# Editing a minibinder against a hydrogenase maturation protease

The target, a hydrogenase maturation protease from Pirellulaceae: MNNPTPHTCLIGLGSPHGDDQFGWAVVDRLATMELSHVTLTKSEHPVDILGVLDANERVIVVDAAEGLPPDEPIRKLQIANEIDIRFFHETPHRGTHDMGLESVFRLARSLKKPTDHVTLWVGNGEQFEPFSLMSATTQSNSVRCAELIASEVSDA

The starting design, a 67-residue minibinder: MKYRALAKFNDENTDPAADFLLAFYKELRKKNISFDILFGDDSFEFEFDAPSFEYEYDGLDFELEEL

Predicted starting complex, target first:
């Protein structure tokens, strides 16, 4: 019986609408870094998280948010941390997702799926016009976010 | 037509409930159906509009109702 190498799954959530592309842009940037121990996925659907919780040693979710302070436009949250959970619930999230990210994590816990290995990274979005480009600020934040994530997953 | 799909689960069938949720979600996405989802402590439901919709599932306490 083989013990598979531990693996990280990263899901970038987003839509094609302005700064809601943040998670997708983070995935695109990470893909250029040849991180062979990381599976990268883009999705519009937070429910896809449920399918990866059991099989991965680390799950990273990246999404856009509104209302982050100007001096902290990128924030890392641990879903198992009660203080971070409260911040997550109180910070607006935006997008065209049919099922909210908060709701997916509540459901995962009700279904007894593990969530203590999930890290959420959020980046501030300023505008969400249909099919528009990301703002320059959010684009820069996506590069910075990708660098932070790459550093964390490479330190193993 | 407006539909309501309600699934109830308990501590004994959380894996089948998760499988149902993912399968049902994918079915709605495949048909390009927008929906709302609501959660209780031991249940979840989808509300959506479709011209018609049929779905059968035996492994869970599941109801599909046209409203």
């Amino acid at each position: 019986m083989n013990n598979p190498t531990p693996h990280t799954c990263l899901i970038g959530l987003g839509s094609p609408h302005g700064d809601d592309q943040f998670g997708w842009a983070v995935v695109d940037r990470l893909a250029t870094m040849e991180l062979s121990h990381v599976t990268l996925t883009k999705s519009e659907h937070p429910v896809d998280i449920l399918g990866v919780l059991d099989a991965n040693e680390r799950v990273i979710v990246v999404d856009a948010a509104e209302g982050l302070p100007p001096d902290e436009p990128i924030r890392k949250l641990q879903i198992a941390n009660e203080i971070d959970i409260r911040f997550f619930h109180e910070t607006p999230h935006r997008g065209t997702h049919d099922m909210g990210l908060e709701s997916v994590f509540r459901l995962a816990r009700s279904l007894k799926k593990p969530t203590d290995h999930v890290t959420l990274w959020v980046g501030n979005g300023e505008q969400f016009e249909p099919f528009s480009l990301m703002s320059a600020t959010t684009q820069s934040n996506s590069v910075r976010c990708a660098e932070l994530i790459a550093s964390e997953v490479s330190d193993a | 037509m407006k539909y309501r799909a309600l699934a109830k689960f308990n501590d004994e069938n959380t894996d089948p409930a998760a499988d149902f949720l993912l399968a049902f979600y994918k079915e709605l996405r495949k048909k390009n159906i927008s929906f709302d989802i609501l959660f209780g402590d031991d249940s979840f439901e989808f509300e959506f509009d479709a011209p018609s919709f049929e779905y059968e599932y035996d492994g869970l306490d599941f109801e599909l109702e046209e409203l």

The site combines hydrophobic target residues (V47, L50, M99, L107, L111) with polar and charged ones (H45, D48, D98, K112, K113). The binder meets it with its first helix, a loop and two strands. Every structure and binding effect here is a model prediction, and none is an experimental result.

## F to L at position 44

What does a smaller side chain do in the binder's third strand?

It underperforms the starting design in silico and is dropped. F44 rests against target L107, whereas the edited binder cannot be placed reliably. Leucine may be too short to fill the ring's space.

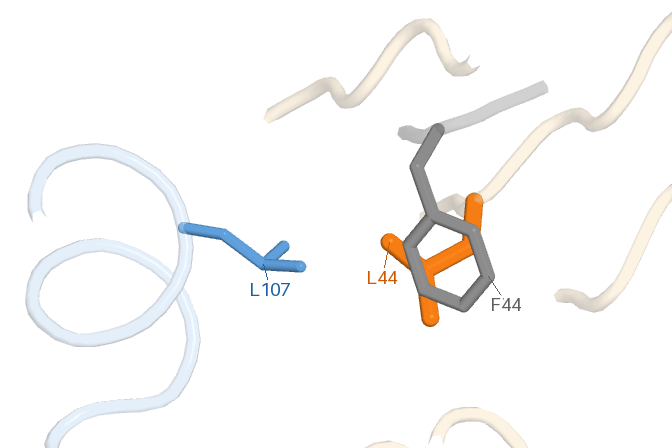
F to L at position 44 beside target L107, with the old side chain gray, the new one orange and target residues blue. In every panel, a dashed line is a polar contact in that particular model; some don't hold up in repeat predictions, and the text doesn't count them.

## Y to H at position 25

How does a smaller ring fare in the first helix?

It outperforms the starting design in silico and becomes the running best. Y25 lies against target H45 and V47 and hydrogen-bonds to H45. H25 still touches both but bonds to target D98 instead, and binder L21 now reaches target V47. The smaller residue may let the helix settle closer.

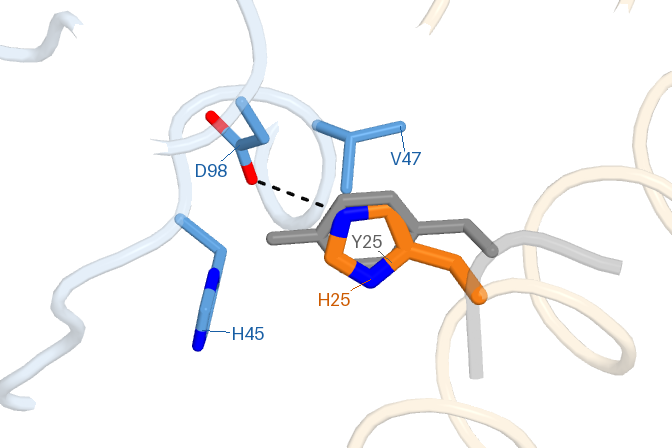
Y to H at position 25, with target H45, V47 and D98.

## T to R at position 14

What about a long, positive side chain early in that helix?

This edit underperforms the running best in silico and is set aside. T14 touches target L111 and K112, but the arginine variant has no dependable pose, so contacts cannot explain the result.

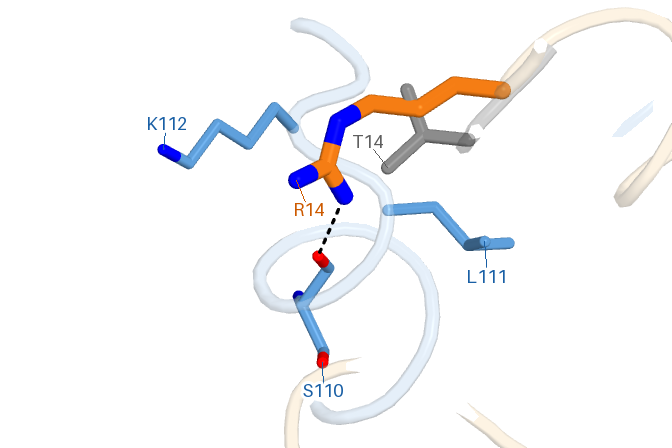
T to R at position 14, with target S110, L111 and K112.

## T to P at position 14, I to N at 37, F to R at 39

What happens with proline in the helix and two polar residues in the second strand?

The trio underperforms in silico by a wide margin and is discarded. Beforehand, T14 touches target L111 and K112, I37 meets target M99, and F39 covers target M99, S103 and L107. Afterward, the binder's placement is uncertain. Lost hydrophobic cover or a disturbed helix could be responsible.

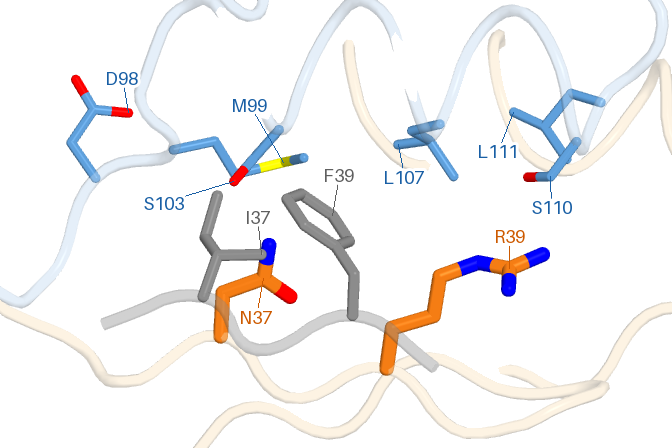
F to R at position 39 and I to N at 37, with target M99, S103 and L107.

## A to R at position 17, L to M at 22, F to M at 35

How do two helix edits and a loop edit fare together?

They underperform heavily in silico, leaving the running best unchanged. A17 grazes target L111, L22 sits against target V47 and L50, and F35 brushes target H97 and D98. No trustworthy pose emerges for the variant. Arginine might crowd L111, but this step cannot single it out.

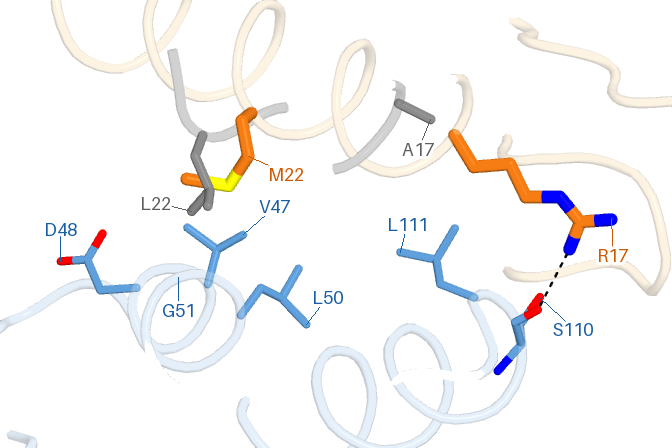
L to M at position 22 and A to R at 17, with target V47, L50 and L111.

## R to D at position 29

What does reversing a charge late in the helix do?

The reversal underperforms in silico and is not kept. R29 touches target H45 and forms a salt bridge with target D48. D29 retains the H45 contact and adds a hydrogen bond there, but the bridge is gone. A negative charge is probably unwelcome near D48.

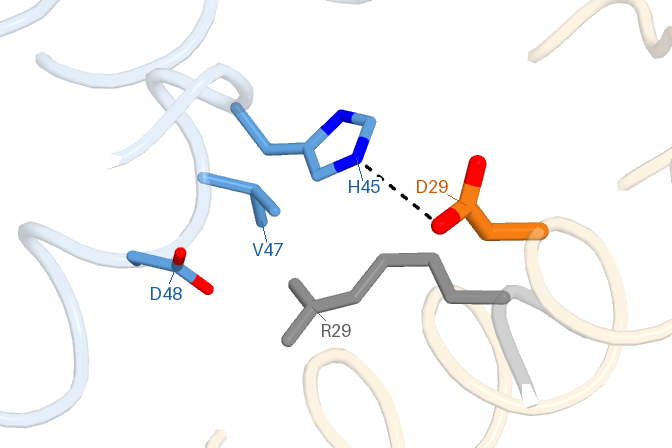
R to D at position 29, with target H45, V47 and D48.

## D to W at position 11

What if a large ring replaces the acid in this binder loop?

In silico, tryptophan underperforms, so aspartate stays. D11 forms a salt bridge with target K112, while W11 leans on target S110 and L111. Binder L21 and F44 gain contacts, and F9 and F39 lose some. The added nonpolar contact apparently does not repay the lost charge pair.

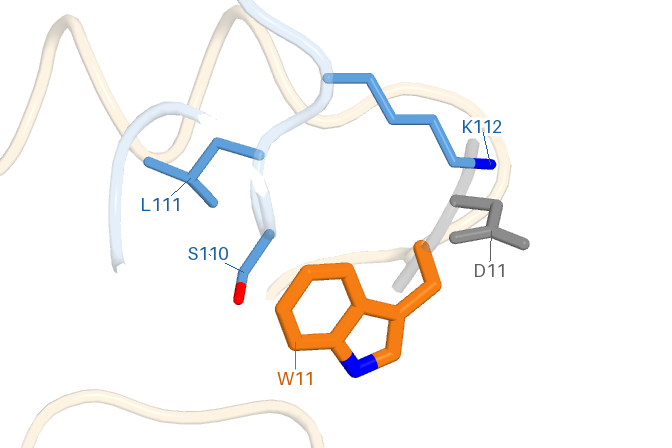
D to W at position 11, with target S110, L111 and K112.

## I to F at position 37

How does an aromatic residue do in the second strand?

Phenylalanine outperforms the running best in silico and is carried forward. I37 touches target M99, while F37 spans both M99 and L107. Binder F35 gains target H97, although binder F9 loses target S110 and F39 loses M99. The broader side chain likely fills this hydrophobic patch better.

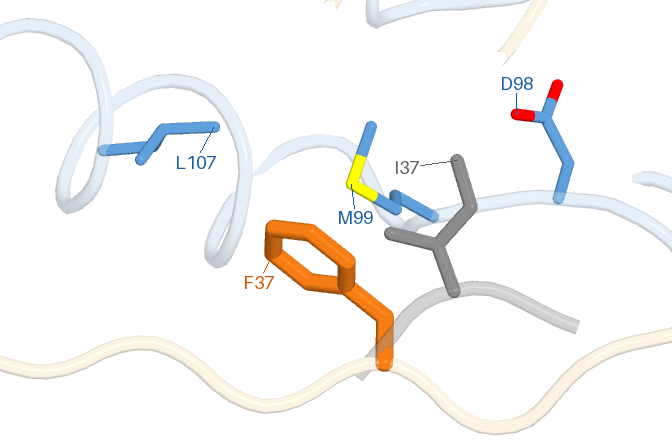
I to F at position 37, with target D98, M99 and L107.

## L to I at position 22

What comes of moving a side-chain branch in mid-helix?

The edit underperforms in silico, and leucine remains. L22 touches target V47 and L50, but I22 reaches only L50. Binder F44 gains target L111. Losing V47 may be the cost in this setting.

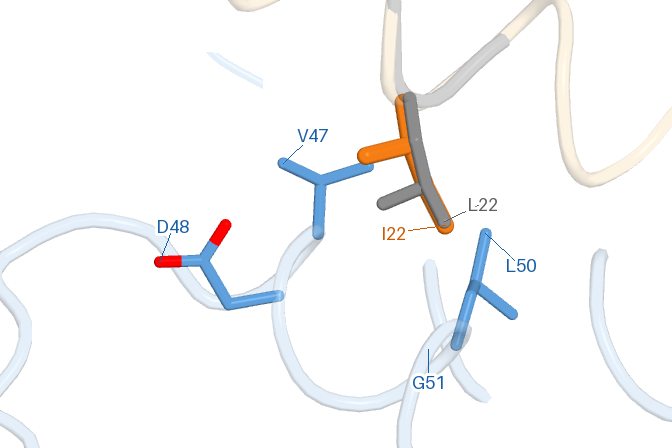
L to I at position 22, with target V47 and L50.

## L to I at position 21, K to H at 26, R to L at 29

What do these edits along the helix do together?

They outperform in silico, giving a new running best. L21 touches target V47, L50, M99 and L107, whereas I21 meets L107 and L111. K26 has no lasting partner, but H26 hydrogen-bonds to target D48. L29 keeps arginine's contact with target H45 without its bridge to D48, and binder F35 loses target H97. Histidine may take over the pairing with D48, though no edit is isolated.

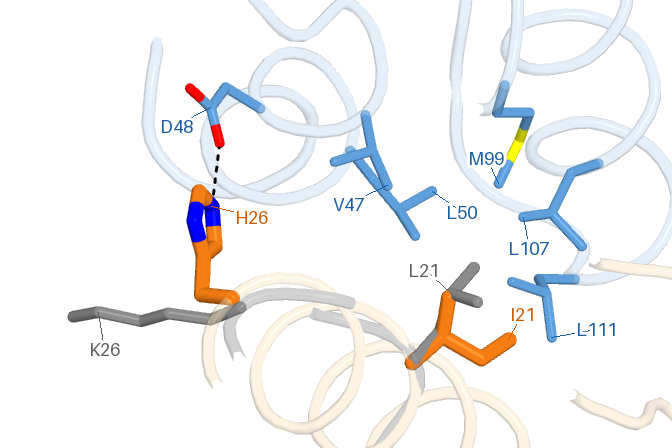
L to I at position 21 and K to H at 26, with target D48, L107 and L111.

## D to S at position 11

How does a small, neutral polar residue fare in the loop?

Serine underperforms in silico and is dropped. D11's salt bridge to target K112 gives way to a backbone hydrogen bond. Binder F39 gains target L111 and loses R106, while binder F9 loses L111. Both replacements at 11 remove the bridge, suggesting that the charge matters.

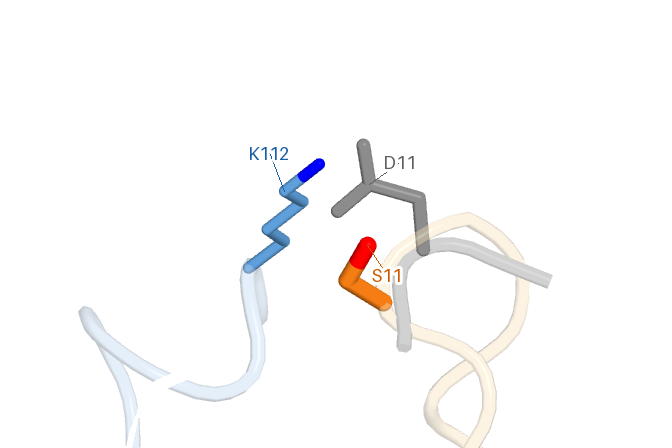
D to S at position 11, with target K112.

## F to M at position 9, L to Q at 22, H to F at 26

What follows from a loop edit plus two polarity swaps in the helix?

The combination underperforms in silico and goes no further. M9 touches target L111 as F9 does. Q22 trades leucine's contact with target V47 for L50 and a hydrogen bond to the backbone of target G51. F26 loses histidine's bond to target D48 and finds no stable partner. Leaving V47 and D48 may both contribute.

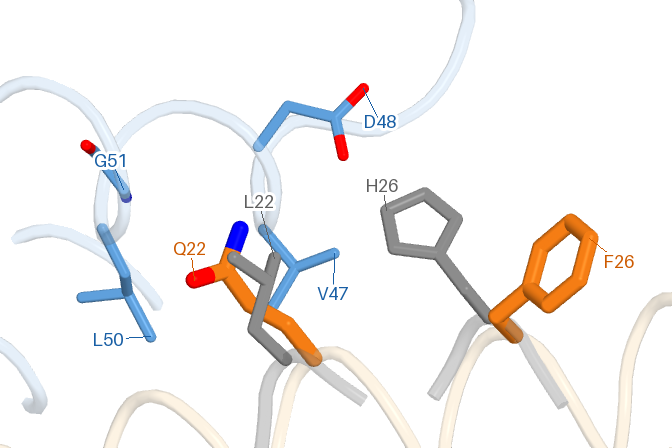
L to Q at position 22 and H to F at 26, with target V47, D48, L50 and G51.

## T to F at position 14, I to V at 21, L to N at 29

What if the helix gains bulk at one end and sheds hydrophobic surface farther along?

This variant underperforms by a large margin in silico and is discarded. The binder shifts position. F14 touches target L107, S110 and L111, where T14 meets only L111. V21 leaves target L107 and L111 for M99, and N29 only skims target H45, which L29 rests against. Binder D11 loses its bridge to target K112, and binder F9 loses L111. The shift probably costs more than the new contacts return.

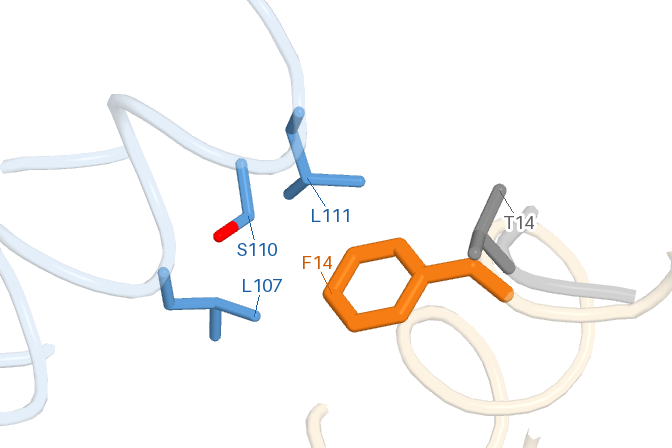
T to F at position 14, with target L107, S110 and L111 and the old binder laid onto the new pose.

## L to I at position 22, H to T at 25, L to A at 29

How does isoleucine at 22 fare alongside two smaller helix residues?

The set outperforms in silico and becomes the running best. Here L22 touches only target V47, while I22 reaches V47 and L50. T25 preserves histidine's V47 contact, and A29 retains little of leucine's contact with target H45. Binder H26 gains H45, and binder F35 gains target M99. Since I22 alone underperforms in an earlier design, its fit seems to depend on its neighbors.

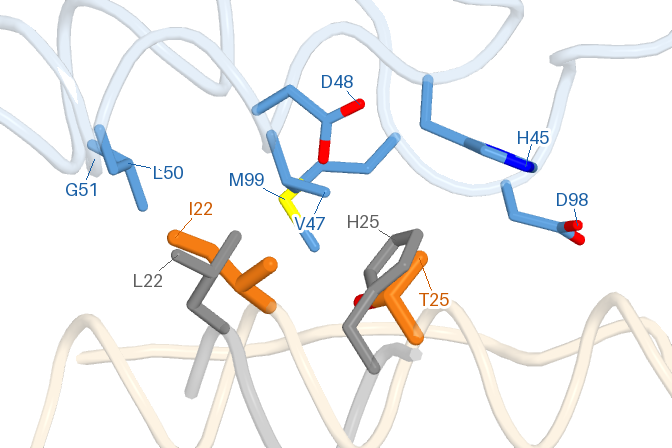
L to I at position 22 and H to T at 25, with target V47 and L50.

## M to G at position 1, T to R at 14, G to N at 40

What does arginine at 14 do together with edits in the first and second strands?

In silico the three outperform the running best, and all are kept. Neither residue at position 1 has a lasting target contact. R14 gives up threonine's hydrogen bond to the backbone of target L111 and touches L111 and K112, despite sharing lysine's charge. G40 grazes target S110, whereas N40 rests on target P92.

Binder F37 loses target L107, but binder S34 bonds to target D98, and F35 forms backbone hydrogen bonds with target H97 and D98. These bonds may explain the gain. R14 alone underperforms earlier, and no single edit can be credited here.

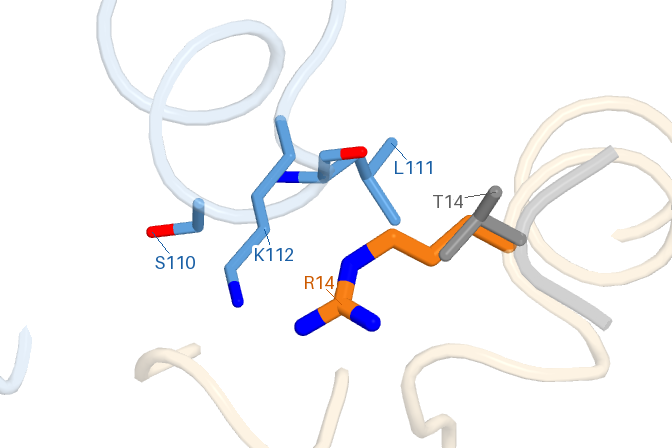
T to R at position 14, with target S110, L111 and K112.

## F to V at position 9, H to K at 26, F to Y at 39

What happens with a smaller loop residue, a charge in the helix and a hydroxyl on the strand?

The design underperforms sharply in silico, so the running best stands. V9 keeps little of F9's contact with target L111. K26 still touches target H45 and turns histidine's hydrogen bond with target D48 into a salt bridge. Y39 retains target R106, L107 and S110 but loses F39's contact and backbone bond with target H93. The bonds from binder S34 and F35 also vanish. Weakened backbone pairing is a plausible cause, though the responsible edit is unknown.

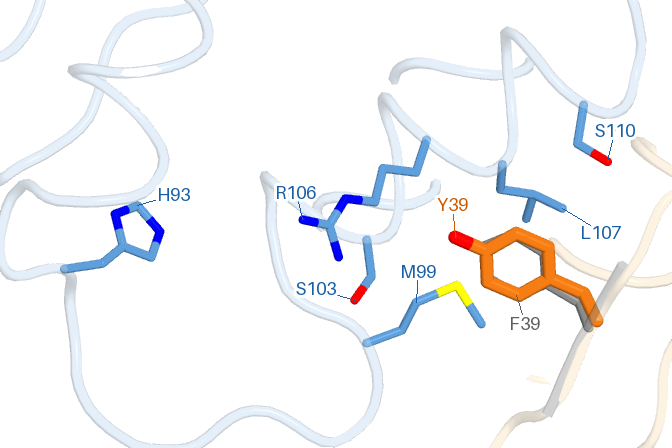
F to Y at position 39, with target H93, R106, L107 and S110.

## The overall best design

The design that adds G1, R14 and N40 far outperforms the start in silico, and its interface is predicted with confidence.

Its sequence: GKYRALAKFNDENRDPAADFIIAFTHELAKKNISFDFLFNDDSFEFEFDAPSFEYEYDGLDFELEEL

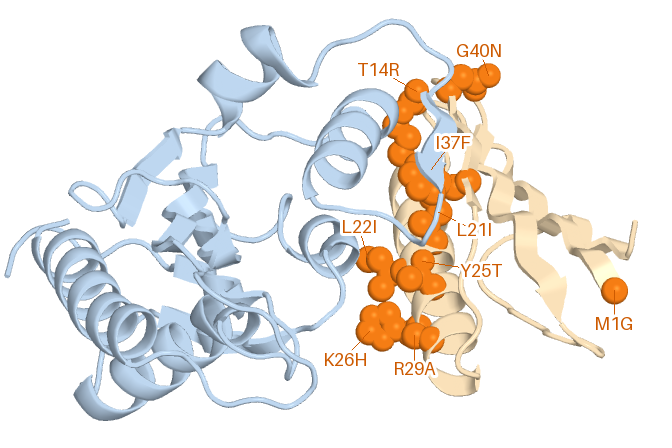
The final complex, with the target pale blue, the binder pale orange and side chains that differ from the start as orange spheres.

## What does this target want from a binder?

The predictions favor a hydrophobic center. Binder I21, F39 and F44 cover target L107, while F35, F37 and F44 meet target M99. Binder F9 touches target L111, and I22 reaches target V47 and L50. Single edits support phenylalanine at 37 and 44. Small residues at 25 and 29 are favored as part of a set with I22.

The favored design also pairs backbone with backbone, joining binder F35, F37 and F39 to target H93, G95, H97 and D98. Around the rim, the acids at binder 11 and 15 bridge to target K112 and K113, and the histidine at 26 hydrogen-bonds to target D48.

The predictions argue against removing the acid at 11, placing one at 29, or shrinking F44 to leucine. Polar replacements at 37 and 39 also look unfavorable, though they appear only in combinations. Positions 14 and 22 need judging in context, since the same edit underperforms alone and later belongs to a set that outperforms in silico.